# Side-chain swaps in a nanobody against a Bacteroidia response regulator

The target is a response regulator from Bacteroidia, possibly just one domain of the protein, and the binder is a nanobody (VHH).

Target sequence: MADENNTLLYVDDESINLMLFDKLFSKNYNVITAESGFKALDLMQKHPEIKLIFSDMKMPEMNGIEFIKKAQQQYSDKCYYIISGYEINDEIDEALTKGLISDYFKKPFNMVELNNAIQKNLEQ

Starting nanobody: QVQLVESGGGLVQAGGSLRLSCAASGRTFSIIIMGWFRQAPGKEREIVGAIILALQLVYYADSVRGRVTISRDYAQNTVYLQMNSLKPEDTAVYYCAATGDFDVDSLEEPGMYNYWGQGTQVTVSS

The two are predicted to dock like this:
Amino acid sequence: MADENNTLLYVDDESINLMLFDKLFSKNYNVITAESGFKALDLMQKHPEIKLIFSDMKMPEMNGIEFIKKAQQQYSDKCYYIISGYEINDEIDEALTKGLISDYFKKPFNMVELNNAIQKNLEQ
Amino acid sequence: QVQLVESGGGLVQAGGSLRLSCAASGRTFSIIIMGWFRQAPGKEREIVGAIILALQLVYYADSVRGRVTISRDYAQNTVYLQMNSLKPEDTAVYYCAATGDFDVDSLEEPGMYNYWGQGTQVTVSS
Repeated sequence: MADENNTLLYVDDESINLMLFDKLFSKNYNVITAESGFKALDLMQKHPEIKLIFSDMKMPEMNGIEFIKKAQQQYSDKCYYIISGYEINDEIDEALTKGLISDYFKKPFNMVELNNAIQKNLEQ
Repeated sequence: QVQLVESGGGLVQAGGSLRLSCAASGRTFSIIIMGWFRQAPGKEREIVGAIILALQLVYYADSVRGRVTISRDYAQNTVYLQMNSLKPEDTAVYYCAATGDFDVDSLEEPGMYNYWGQGTQVTVSS
């Protein structure tokens, strides 16, 4: 039986990025998108089937790590990833060390490597 | 309309590196995807890789995976193809392509791309 554990949440404050990610990955996955960490938290309450969360690092008001810290308080059974531009900083390194995120992807990020990570972790 | 101009081709020894550039001009705001294709003599045009510009997401064909990198210069509407560990089999004319269509089911299909450069020759000697 096909497992419904193939549901992704993608968080990015730019609507064009949400649309493009959805169009790209909805072929193989159930994709839910959120325009902010606040909206992402609301969606996670409504959609317990979400298993993997990908968040852009730089977002207004609540960055990706701040969002994940809040999400981890109630949804510690999910896998969290950061997608970051050019700077890998102490905040991301600390989150990795503490296990708040499973990994990060530096932009520009590779479609095949991302799909491989999704497939590996969704089966868990 | 959009015009694409490739540069950076040339002769390089096997194991070497080469960086190709594709400069886009004209109505570039409509471009969503830029791709690199190549065509060796007697062969069909095949994808090397592509970038979804706004998302900064890249795709690489299996034949070049691990050996190429696509990057962009936002200020210049320029996309680069960095090629490393070149092999004689990489000898081809390399083309830049672009489209405003986001039907990703056809990403590897030359017919999806509306704009093409003139091509730049890459020759890898043994």

The site combines a helical face of the target, including I16, L20, F21 and L24, with its K107–N110 loop and neighboring M111. The starting nanobody met it mainly through CDR2 and CDR3. Numbering is sequential along each chain, with no antibody scheme applied.

All structures and binding effects here were computed, and none was measured. Each design was made from the current lead, initially the starting nanobody, and compared with it.

## F29S/L55M/Q56S

In CDR2, L55 packed against target N17, L20 and F21, while Q56 lay on target K107 and P108. F29 in CDR1 had no steady contact. According to the structural model, these swaps decreased binding.

M55 lost target N17, whereas S56 kept its contacts, including a backbone hydrogen bond to target F109. Methionine may have fitted less snugly than branched leucine, though the swaps were not separated.

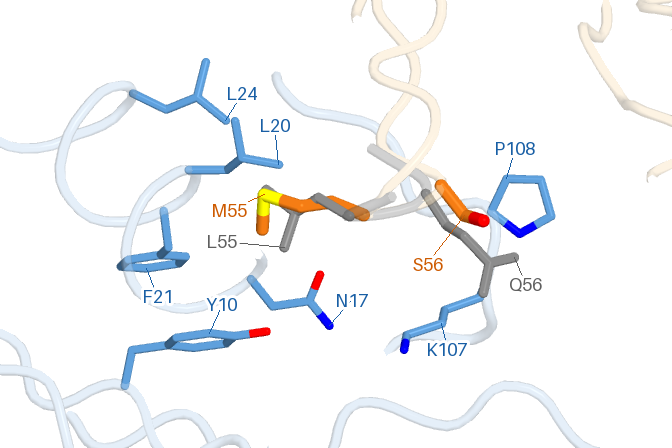
L55M and Q56S near target N17, L20, F21, K107 and P108, with old side chains gray, new ones orange and target residues blue. Throughout, dashed lines are the polar contacts of just the one model drawn; the text counts only contacts that most of the models share.

## L55Y/F102D

L55 sat on target N17, L20 and F21, and F102 in CDR3 covered target M19, L20 and K23. With both swaps introduced, the predicted complex was far weaker.

No reliable pose emerged. A bulky tyrosine or a charged aspartate could each have disturbed this largely nonpolar face.

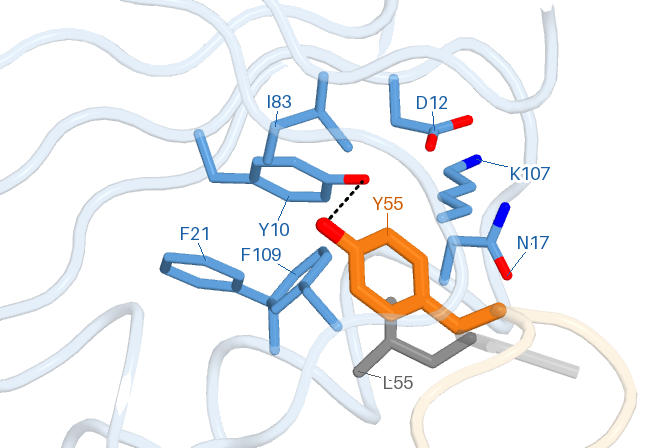
L55Y with target Y10, N17, F21 and F109.

## L57K

L57 in CDR2 nestled among target L24, F25, F109 and M111. The lysine variant had lower predicted affinity than the current lead.

The nanobody adopted a different pose, with K57 against target I16. The cost of burying a charge in the original hydrophobic pocket probably explains the move.

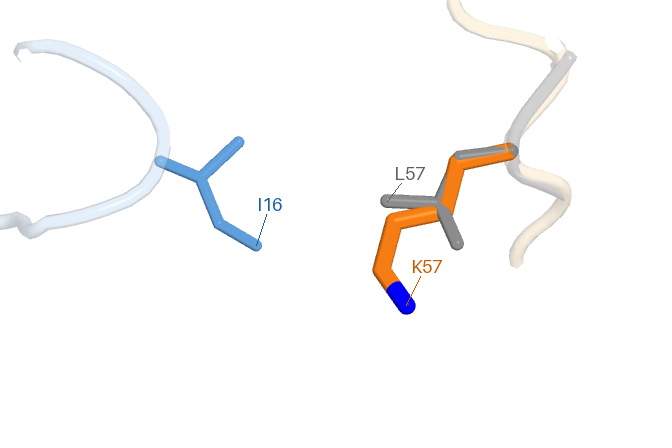
L57K near target I16, with the old binder laid onto the new pose.

## G100A

G100 in CDR3 made no consistent contact with the target. The model said alanine left the interface about as strong as before.

A100 made none either, so the extra methyl apparently had little to gain or disrupt. The lead kept its glycine.

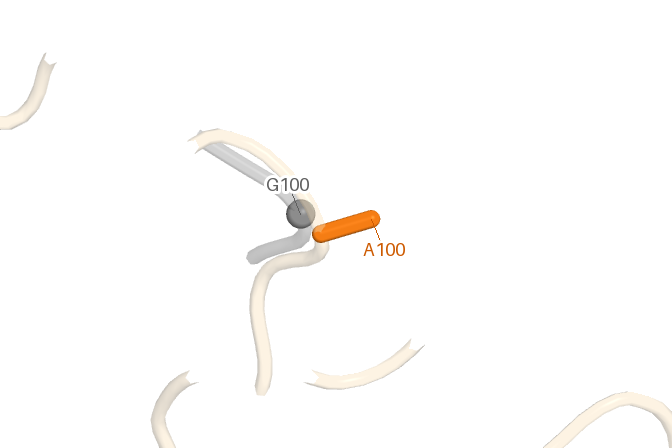
G100A, with no target residue close enough to draw.

## A54G/L55I/Y59H

Within CDR2, A54 rested on target I16, L55 packed on target N17, L20 and F21, and Y59 grazed target M111. According to the model, the combination greatly decreased binding.

G54 lost the packing on target I16, I55 only brushed its neighbors, and H59 still grazed target M111. A more flexible backbone and a side chain branching closer to it may together have loosened the loop's fit.

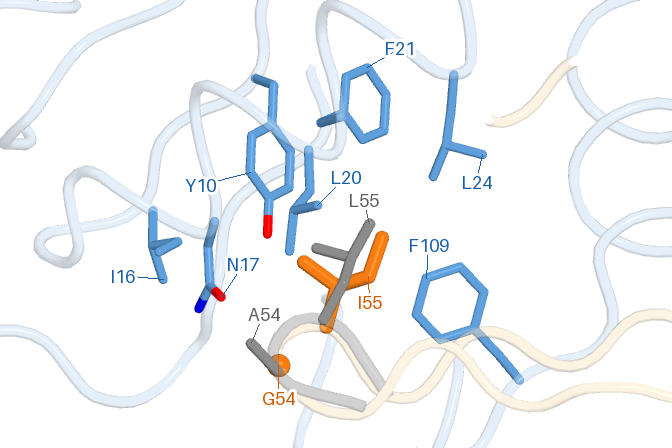
L55I and A54G beside target I16, N17, L20 and F21.

## F29S/S106G/L107F

Neither F29 in CDR1 nor S106 and L107 in CDR3 touched the target steadily. With these swaps, the modelled complex was tighter, and all three entered the current lead.

Binder F107 now packed on target M111, while S29 and G106 stayed out of contact. Aromatic rings pair well with methionine, making that a plausible source of the gain, though this design alone could not establish it.

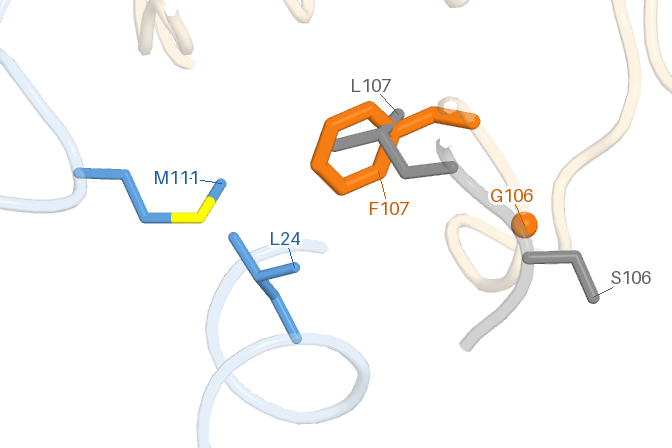
L107F and S106G near target L24 and M111.

## L57I/V104A

L57 occupied the pocket formed by target L24, F25, F109 and M111, and V104 in CDR3 lay on target K23 and L24. Predicted affinity fell relative to the current lead.

I57 kept the same partners. A104 lost target K23, although binder F102 gained target L24. Either reduced coverage of the helix or isoleucine's different shape could have been responsible.

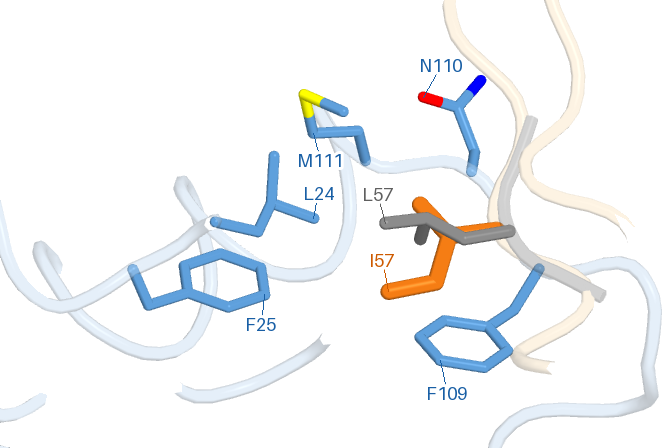
L57I among target L24, F25, F109 and M111.

## A54N/Q56M/D105W

A54 skimmed target I16, N17 and L20, Q56 lay on target K107 and P108, and D105 in CDR3 formed a salt bridge with target K27. The model said these swaps weakened the interface.

N54 packed on target I16, and M56 preserved the glutamine's contacts. W105 leaned on target K27 but could not pair with its charge, and binder Y59 lost its packing on target M111. Those losses may have outweighed the added packing.

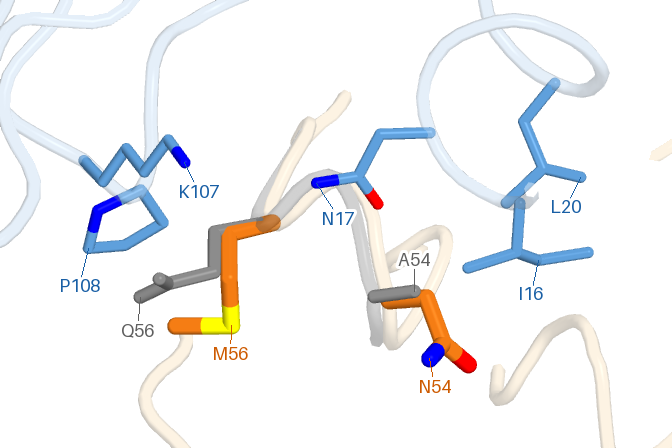
Q56M and A54N near target I16, N17, K107 and P108.

## F107S

Binder F107 rested against target M111. According to the structural model, serine here sharply decreased binding.

S107 made no steady contact, and binder Y59 also came off target M111. This single swap showed that the prediction depended on position 107, probably because the ring both covered the methionine and supported neighboring packing.

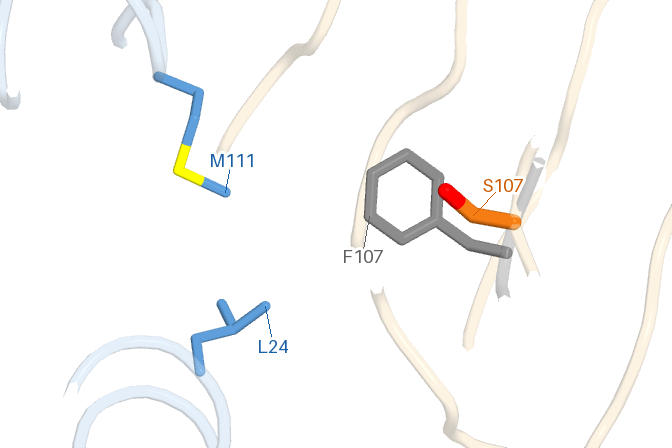
F107S beside target L24 and M111.

## I51W/Q56A

I51 in CDR2 only brushed target P108, while Q56 packed on target K107 and P108 and bonded to the backbone of target F109. With both replaced, the predicted complex was much weaker.

W51 packed on target P108, and A56 retained the glutamine's partners and backbone bond. The contacts did not explain the drop, although tryptophan might have strained the nanobody's own packing.

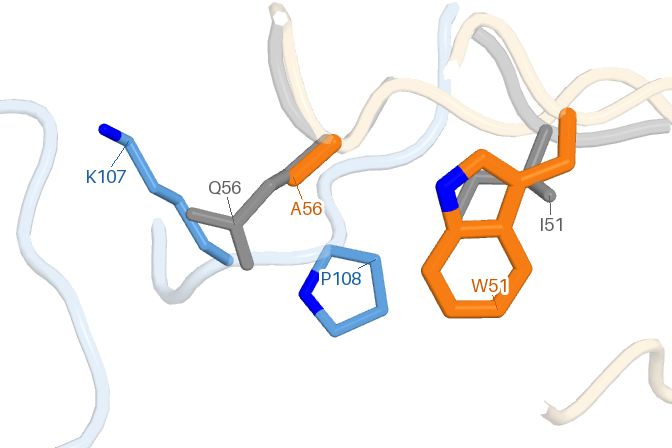
Q56A and I51W against target K107 and P108.

## L55Y/L57A/V58W

L55 contacted target Y10, N17, L20 and F21, and L57 sat in its hydrophobic pocket. V58, also in CDR2, packed on target P108 and N110 and made backbone hydrogen bonds to target F109 and M111. This variant's computed affinity was far below the current lead's.

The model could not place it confidently. Two large aromatics may have crowded the closely paired backbones, but no individual swap could be blamed.

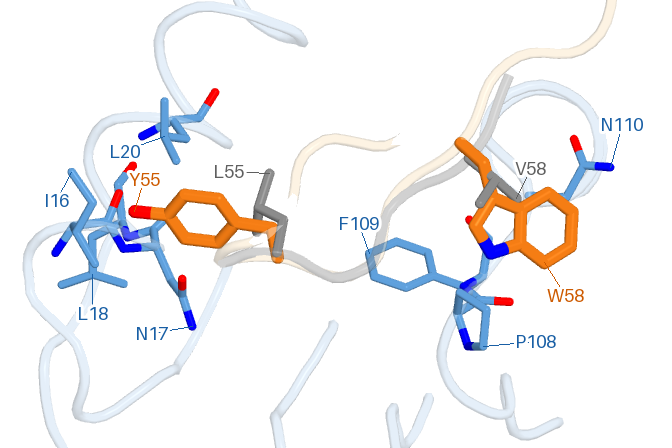
L55Y and V58W near target N17, L20, P108 and N110, with the variant laid onto the earlier design's pose.

## I32L/F107L

I32 in CDR1 packed on target L20, and binder F107 on target M111. The model said that leucine at both positions weakened the interface.

L32 merely grazed target I16, L107 barely reached target M111, and binder V58 lost target P108. This was consistent with leucine covering the methionine less well than a ring, though I32L may have contributed.

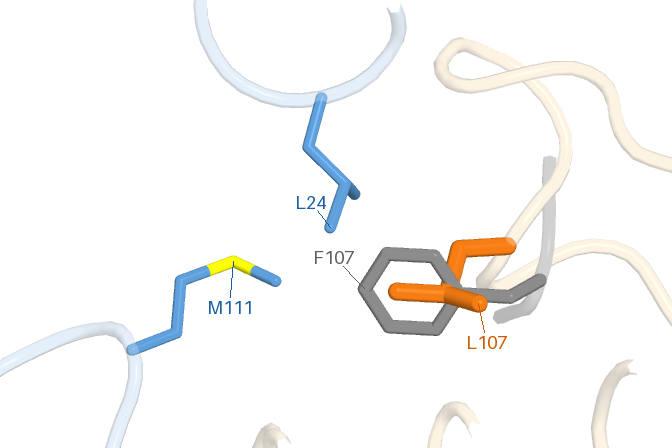
F107L next to target L24 and M111.

## L57K/V58T

L57 lay among target L24, F25, F109 and M111, with V58 paired to the target backbone alongside. According to the model, the swaps reduced binding severely.

There was no dependable pose to inspect. Lysine had already been unfavorable alone, so burying its charge was the likeliest problem, and threonine's share remained unknown.

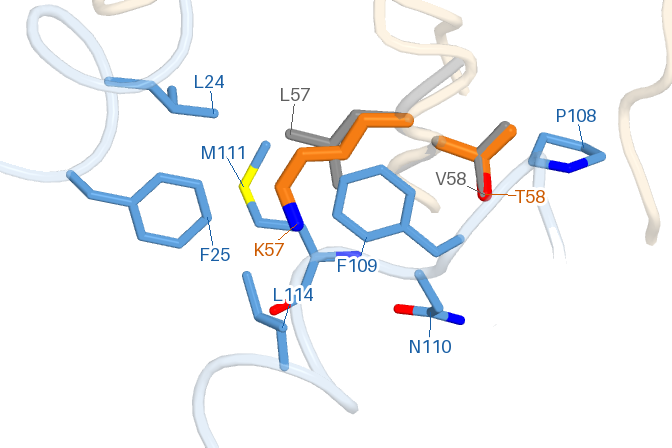
L57K and V58T near target L24, F25, F109 and M111, with the variant laid onto the earlier design's pose.

## I52Y/L57M

I52 in CDR2 lightly touched target L20 and L24, while L57 held the nearby pocket. With these swaps introduced, the predicted complex was about as tight, and the lead stayed unchanged.

Y52 packed on target L24, M57 kept leucine's partners, and binder L55 gained a backbone hydrogen bond to target N17. The pocket seemed to accept another uncharged, nonpolar side chain, but the added contacts brought no clear net benefit.

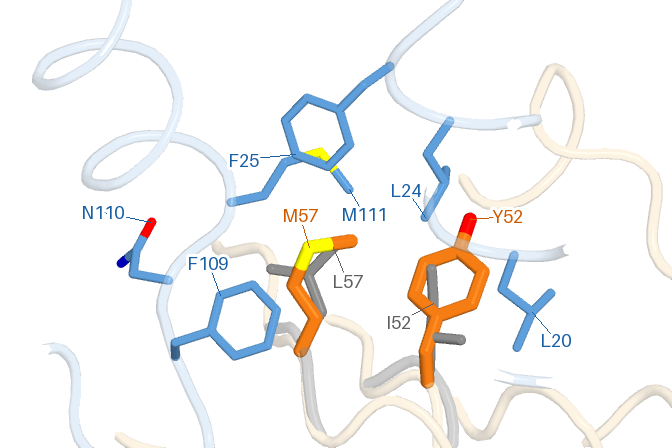
L57M and I52Y near target L20, L24, F109 and M111.

## A54E/L57K/V58T

A54 skimmed the target helix around I16, L57 occupied the pocket, and V58 paired with target F109 and M111. Predicted affinity was far lower than for the current lead.

No trustworthy pose was found. The result resembled L57K/V58T alone, so glutamate offered no rescue and its own effect could not be read.

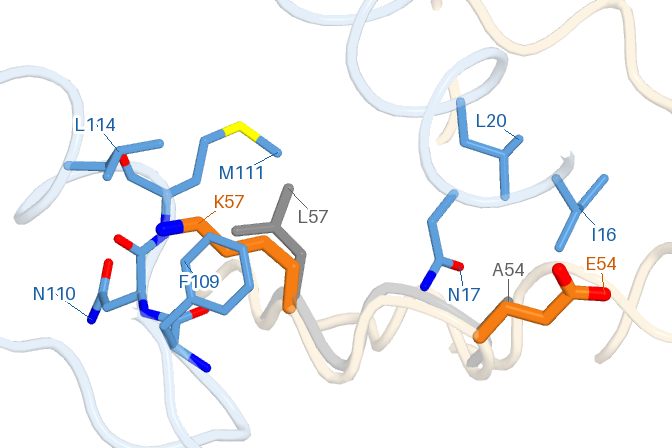
L57K and A54E near target I16, L20, F109 and M111, with the variant laid onto the earlier design's pose.

## L55F/F102E/D105S

L55 packed on target Y10, N17, L20 and F21, F102 on target I16 and M19, and D105 paired with target K27. The model said this set weakened the interface.

F55 additionally reached target L24 and F109, but binder L57 lost target F25. E102 retained only target M19, and S105 gave up the salt bridge. The wider reach at 55 apparently did not offset the other changes, which included placing a charge beside nonpolar residues.

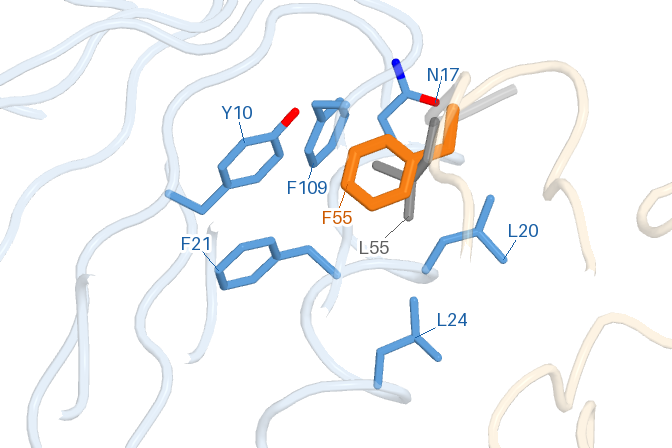
L55F among target Y10, N17, L20, F21, L24 and F109.

## F102P

Binder F102 lay against target I16 and M19. According to the structural model, proline increased binding, and it was carried into the current lead.

P102 only brushed target M19, L20 and K23, so direct packing did not explain the gain. Proline restricts the backbone and may have steadied CDR3 in a useful shape, without the charge that aspartate or glutamate had brought.

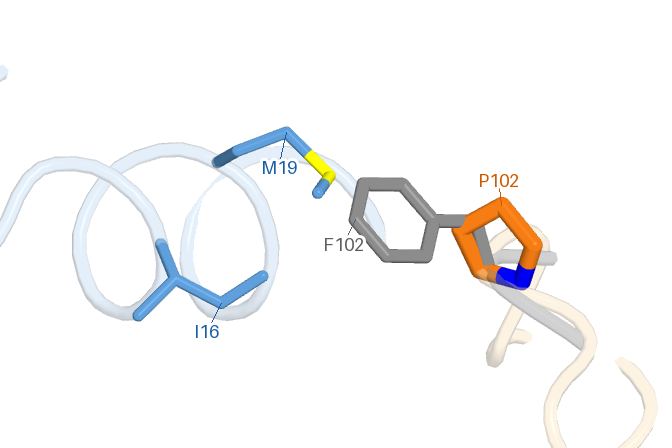
F102P near target I16 and M19.

## I33V/L57A

I33 in CDR1 had no steady target contact, while L57 packed on target F25, F109 and M111. With both shortened, the predicted complex was tighter, and this became the current lead.

V33 remained out of contact, and A57 kept target F109 and M111. Binder I52 gained target M111 and L55 gained a backbone hydrogen bond to target N17, while framework Y60 lost target N110. Smaller side chains may have let CDR2 settle differently, though neither swap was isolated. L57A's earlier poor showing had come alongside L55Y and V58W, in a different lead.

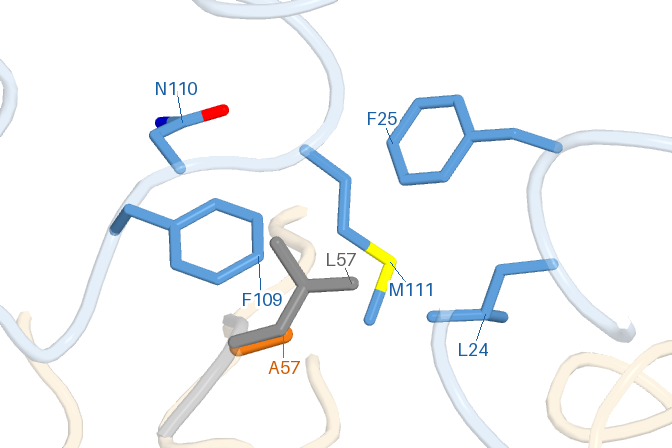
L57A beside target F25, F109 and M111.

## What this target wants from a binder

The best design overall carried F29S/I33V/L57A/F102P/S106G/L107F. Its predicted binding was far better than the starting nanobody's, and its interface was modelled with confidence.

Final nanobody: QVQLVESGGGLVQAGGSLRLSCAASGRTSSIIVMGWFRQAPGKEREIVGAIILALQAVYYADSVRGRVTISRDYAQNTVYLQMNSLKPEDTAVYYCAATGDPDVDGFEEPGMYNYWGQGTQVTVSS

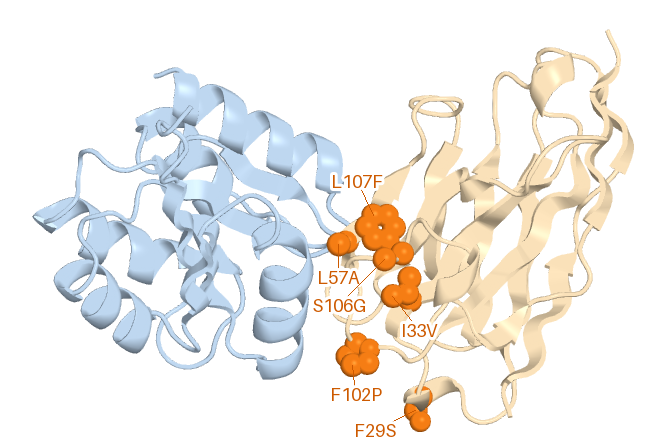
The final complex, with the target pale blue, the binder pale orange and side chains that differ from the start as orange spheres.

The predictions favor a CDR2 whose Q56 and V58 pair with the backbone of target F109 and M111, with hydrophobic packing around them. Leucine is the best-supported choice at binder 55, against target Y10, N17, L20, F21 and F109. Every design replacing it fared worse, though all included other swaps. Binder 57 suits an uncharged, nonpolar residue and can be as small as alanine, while I52 and Y59 help cover target M111.

In CDR3, the predictions favor phenylalanine at 107 against target L24 and M111, valine at 104 against target L20 and L24, and proline at 102. Designs replacing D105 also fared worse, but its salt bridge was not among the final contacts, so its value is uncertain.

The clearest things to avoid are lysine at binder 57 and a small polar residue at 107. With less certainty, the predictions also discourage tyrosine at 55, tryptophan at 51 or 58, and acidic residues at 102.